Fitting a minibinder to a HEPN domain surface

A protein surface that mixes charged side chains, hydrocarbon and exposed backbone poses a chemical problem: a binder must displace water from all three and offer each something suitable in return. The surface here belongs to a HEPN domain-containing protein from Bacillota, and the binder is a helical miniprotein of 79 residues. Every structure and outcome described here is a model's prediction rather than an experimental finding.

Target sequence: MLPENRQALMRYRLSMAKERLDSSKLLLEHASYKDSIGRSYYAMFTAVRAILALDGVDFKKHAGVISYFQREYVKTKIFDVKYSKYLSQAFQIRNNTDYADFFVVSEGEAEEQYERAQDFYKAIARYLIERNTES

Starting binder: HLTLDEMMDIAASDLRQLAEQQGIDLDESTIRRIVSQARKIFEIMAAADGDDDDDAMSVEEQVEEIRGFARQLLRELRQ

Backbone model:
């Protein structure tokens, strides 16, 4: 893929991450807590895929994306270890809520996931801005 | 279920329609180039062996991303 196309894909994915983050907040405000949690996860997941776009890699499975981020960006201390925990725990919650019709999700749980996703998104966006301005 | 070629055809059709709506004169070679570049990203996902693989990205997610990426490339070509 040409470098300008990697940049375009990164910008698209980052914009989608922001849209998912905004959707999470709106769903939270309307007491749609399970859906809000899902959007918070997808905001973080998509923000990571914006980094992957610049690296020219992709993965079919969610676990591949998460493992790549942990190995290449958290173990290397580009991002704080808390962001590895945010992403992996959000993925686990998403898996549980997708398959548990009887699970009740509280407002507090949805709010915490939204706040983590917001922090995560801002960290990734700052990194991507700094990485792009050096070109 | 959609093959990668069918997803690329959908993306090309959407891109062509968007260009017409915006009054952009876009030739088929440019459309094919844009869609071909998007194809590389999604070749693994288009294998879609996730019949029961709940960890894999869904077909709907893949189609949405291919279309969105193609539209982003069109916006940047207009510069």

Each trial alters the template, meaning the best design so far, and is judged against it.

The first trial makes I41->V in the binder's second helix. The starting design cannot be placed reliably on the target, so I41 has no assignable partners. The change helps predicted binding and enters the template. The binder now has a defined position, with V41 against target L9. Valine is one carbon smaller and may simply fit more easily.

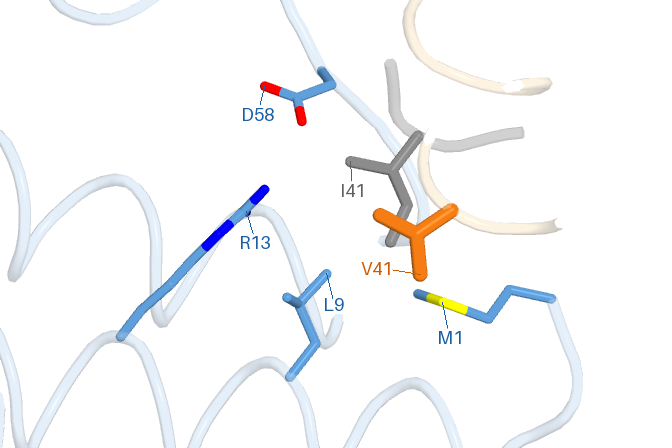
The I41->V change, with the old side chain in gray, the new one in orange, and target M1, L9, R13 and D58 in blue. These views use one predicted model apiece and draw its polar contacts as dashes; only those that persist from model to model count as bonds in the text.

Next comes E65->M in the third helix, where the glutamate forms salt bridges with target R13 and R49 but also lies near the like charge of target D58. The binder bearing methionine is predicted to engage the target far less tightly than the template does, and is set aside. It has no dependable bound position, probably because a neutral side chain cannot pair with the arginines.

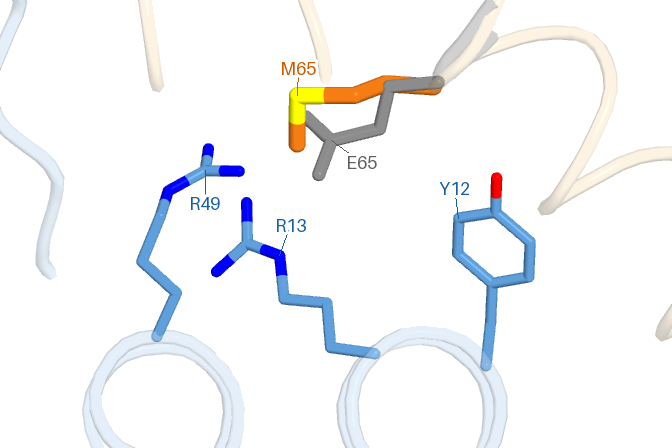
E65->M laid onto the earlier design's pose, with target Y12, R13 and R49.

I44->S replaces a second-helix isoleucine that rests on target M1. This variant's modelled grip is tighter than before, and it becomes the template. Serine lies against target L2, while binder F42 and M45 reach target L9, and M45 also meets target A53. A smaller residue may let the helix settle closer.

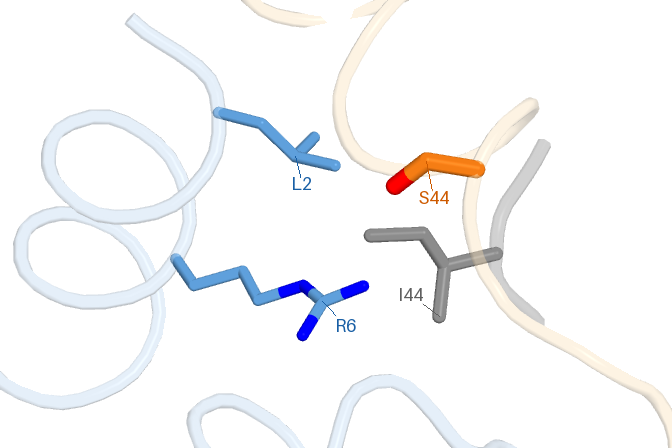
I44->S with target L2 and R6, the old binder laid onto the new pose.

Let's talk about E65->D, which shortens the binder side chain paired with target R13 and R49. It helps predicted binding and is kept. Aspartate preserves both salt bridges. Binder M57 now meets target K60, binder E61 hydrogen-bonds to target H62, and binder E64 gains a backbone hydrogen bond with target Y12, although binder F42 and M45 leave target L9. Holding the same charge on a shorter arm seems to shift how the binder sits.

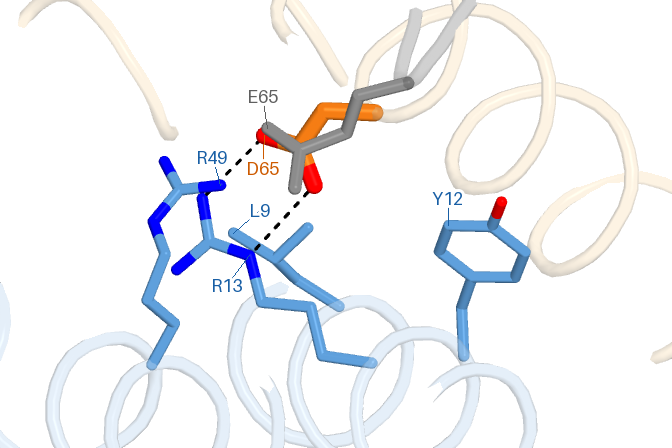
E65->D with target L9, Y12, R13 and R49.

Farther along the third helix, E76->Q alters a glutamate that lies on target A8 and pairs with target R11. The binder bearing glutamine is expected to engage much less tightly than the template, so E76 stays. Q76 only grazes target E4, A8 and R11, and binder Q72 and L73 lose their packing on target Y12 and A8, respectively. Since the amide is similar in size, the missing charge is the likely cause.

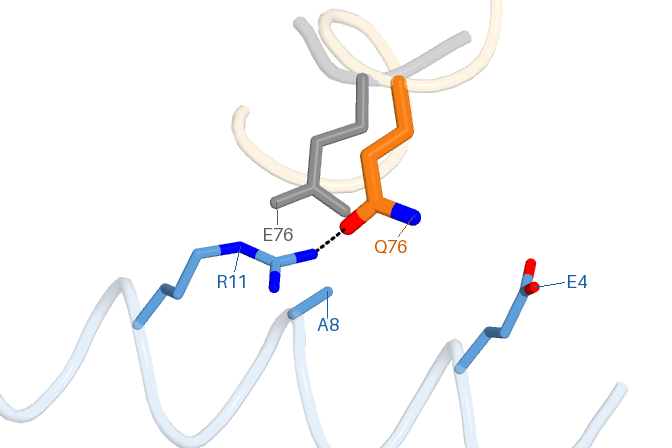
E76->Q with target E4, A8 and R11.

L73->E puts an acid where the binder's third-helix leucine covers target N5 and A8. The variant's computed grip is far looser than before, and it is dropped. No reliable bound arrangement emerges. A carboxylate is costly to strip of water, and these neutral partners probably offer too little compensation.

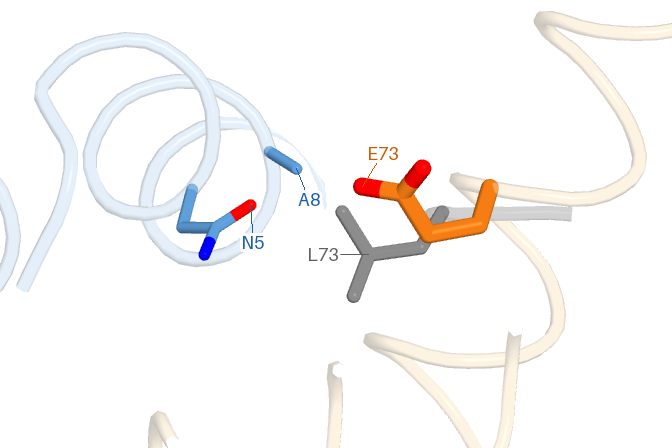
L73->E with target N5 and A8.

Now consider F69->L, one turn earlier, where the binder's ring lies across target N5, A8 and L9. It greatly hurts predicted binding, and F69 remains. Leucine reaches target A8 and L9 but not N5. Binder F42 and M45 regain target L9, yet binder E64 and E76 lose their packing on target M16 and A8, respectively. The broad ring may be what seats this helix.

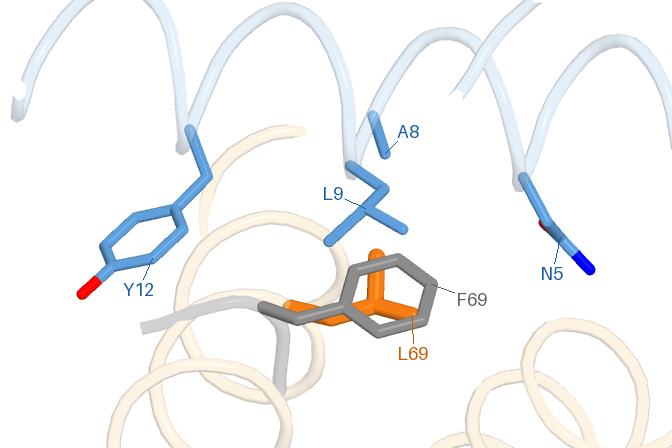
F69->L with target N5, A8, L9 and Y12.

D65->A trims the binder aspartate that bridges target R13 and R49 down to a methyl group. The binder bearing alanine is predicted to engage far less tightly than the template, and is discarded. Like the methionine variant, it cannot be placed with confidence. Both acids support a bound arrangement and neither neutral residue does, which points to charge as the requirement and length as a refinement.

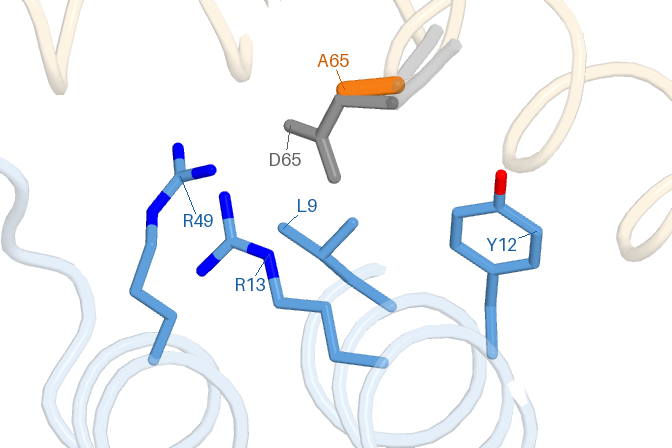
D65->A with target L9, Y12, R13 and R49.

Early in the third helix, E61->R reverses the charge of a residue that touches target Y42 and hydrogen-bonds to target H62. The modelled grip is much looser than before, so the template stands. Arginine still touches target Y42, but lacks the hydrogen bond and lies close to target R20. Repulsion between the positive charges is a plausible explanation.

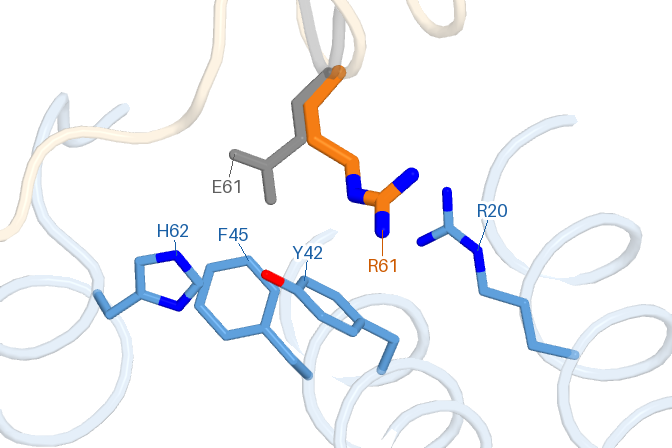
E61->R with target R20, Y42, F45 and H62.

Let's turn to Q37->V in the second helix, where glutamine leans on target N5. It hurts predicted binding and is not kept. Valine maintains that contact, but binder D51 loses its salt bridge to target K60, binder E64 leaves target M16, and binder F69 leaves target N5. The short, branched side chain may nudge the whole binder out of position.

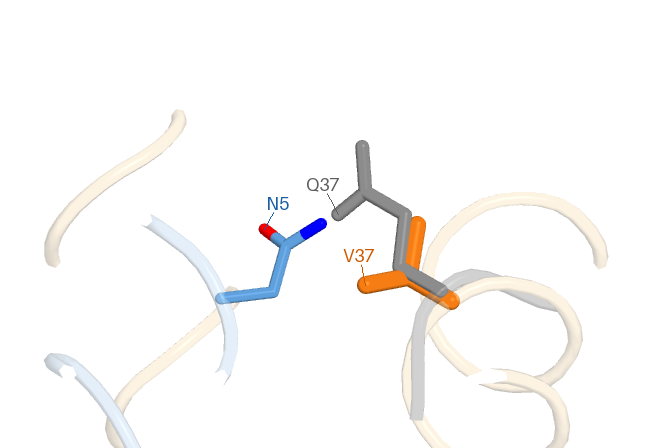
Q37->V with target N5.

D51->W puts a large aromatic in place of the binder loop aspartate that lies against target K60 and pairs with its charge. The binder bearing tryptophan is expected to engage about as tightly as the template, which stays unchanged. W51 rests on the lysine without a salt bridge. Either that bridge contributes little or the ring's packing makes up for it.

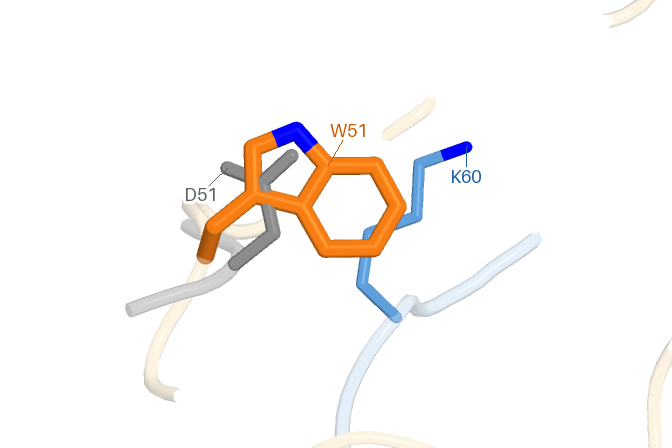
D51->W with target K60.

F69->M offers a flexible chain in place of the binder ring covering target N5, A8 and L9. The predicted grip is far looser than before, and the change is rejected. The variant finds no trustworthy position on the target. Taken with the leucine result, this suggests that hydrophobic character is not enough and that the ring's size and shape matter.

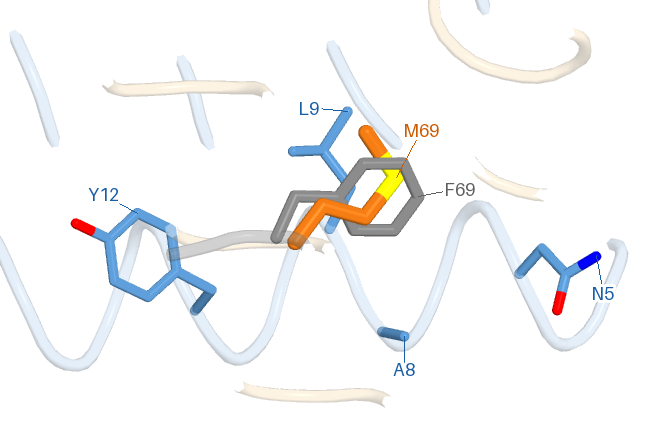
F69->M laid onto the earlier design's pose, with target N5, A8, L9 and Y12.

Take next S44->G + Q72->A. In the current template, second-helix S44 hydrogen-bonds to target R6, and third-helix Q72 lies against target A8 and Y12. The pair badly hurts predicted binding and is dropped. G44 only brushes target R6 and G56, A72 scarcely reaches target Y12, and binder L73 and E76 lose target A8. Either shortened side chain could be responsible, and this trial cannot separate them.

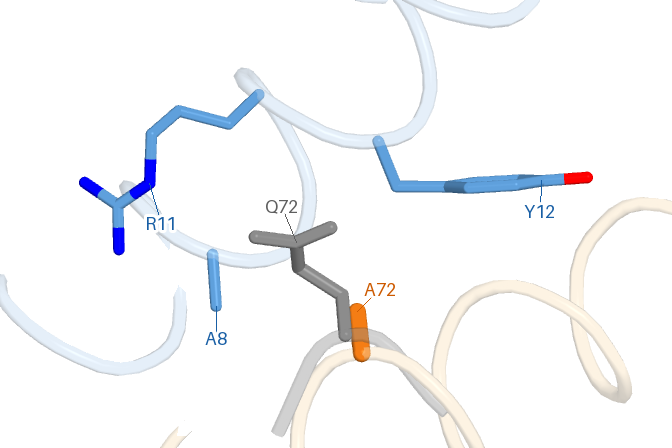
Q72->A with target A8, R11 and Y12.

S58->P changes a binder loop residue just ahead of the third helix, where serine has no consistent target partner. The binder bearing proline is predicted to engage more tightly than the template, and replaces it. Proline only skims target Y42. Binder M57 gains packing on target H62, binder E61 trades its hydrogen bond to that histidine for a salt bridge with target R20, and binder D51 gives up its bridge to target K60. Proline restricts the backbone, so it may act by positioning its neighbours.

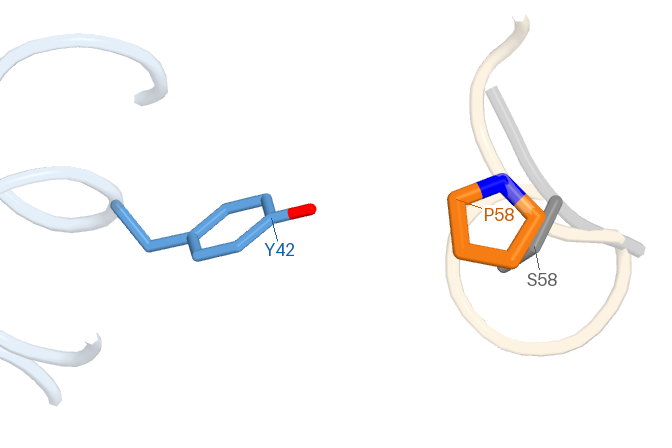
S58->P with target Y42.

A46->G + D54->E alters the same long loop. Binder A46 makes backbone-to-backbone hydrogen bonds with target G56 and D58, while binder D54 has no lasting contact. The variant's computed grip is tighter than before, and both changes are carried forward. G46 hardly touches target D58, and E54 only grazes target K61. These contacts do not explain the gain, and neither change can be credited alone.

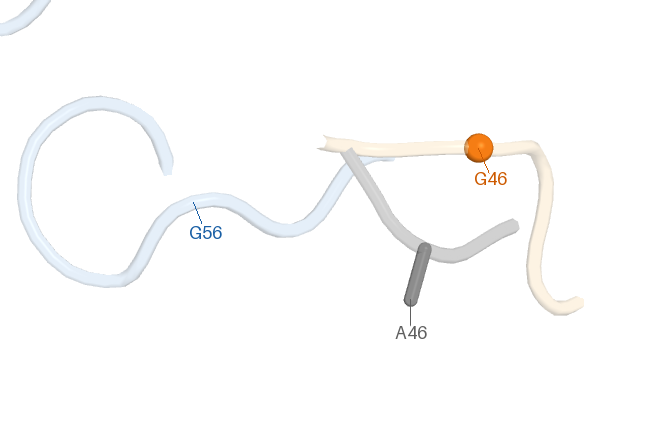
A46->G with target G56.

Let's talk about M45->I at the end of the second helix, where methionine lies along target G56, V57 and D58. It sharply hurts predicted binding, so M45 stays. Isoleucine touches the same residues and binder F42 gains target L9, but binder Q37 leaves target N5 and binder D55 loses its backbone hydrogen bond with target H62. Branching near the backbone may force a shift that flexible methionine avoids.

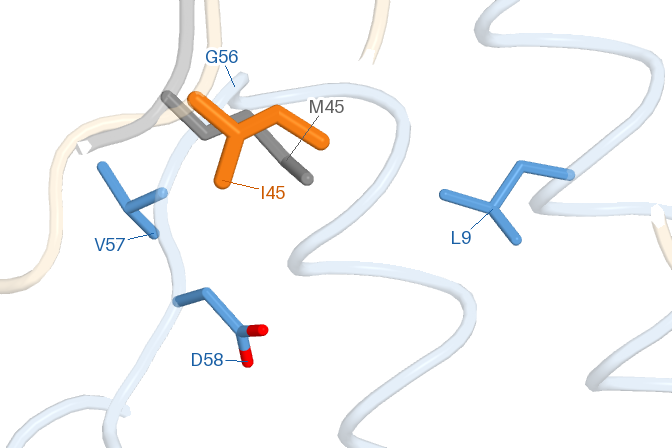
M45->I with target L9, G56, V57 and D58.

The best design overall carries I41->V + I44->S + A46->G + D54->E + S58->P + E65->D. It is predicted to bind far better than the starting design, and its interface is modelled with confidence.

Final binder: HLTLDEMMDIAASDLRQLAEQQGIDLDESTIRRIVSQARKVFESMGAADGDDDEDAMPVEEQVEDIRGFARQLLRELRQ

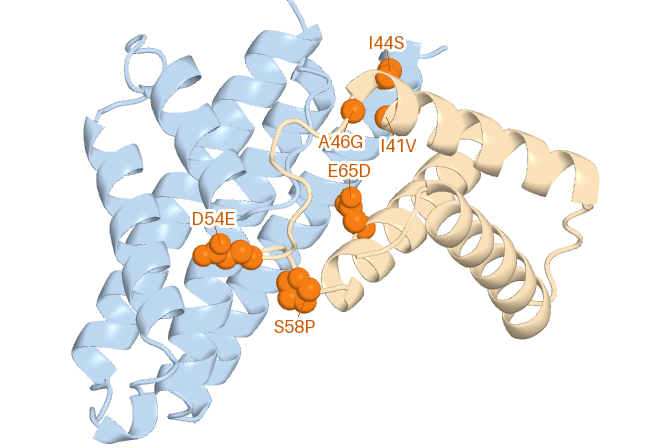
The whole final complex, with the target in pale blue, the binder in pale orange, and side chains that differ from the start as orange spheres.

For this target, the predictions favor a third helix that presents acids to arginines: binder E61 to target R20, binder D65 to target R13 and R49, and binder E76 to target R11. At position 65, aspartate is preferred to glutamate. Between these charges, they favor the binder's aromatic F69 and hydrophobic L73 over the patch formed by target N5, A8 and L9, with binder Q72 alongside on target A8 and Y12.

On the second helix, the favored residues are glutamine at 37, compact valine and serine at 41 and 44, and unbranched methionine at 45. The binder's loop, with proline at 58, pairs backbone to backbone through A48, D55 and M57 with target D58, H62 and K60, respectively, though those binder positions are never varied. Binder position 51 appears tolerant. The predictions argue against neutralizing binder positions 65 or 76, placing a positive charge at 61 or an acid at 73, exchanging the ring at 69 for an aliphatic chain, and branching close to the backbone at 37 or 45.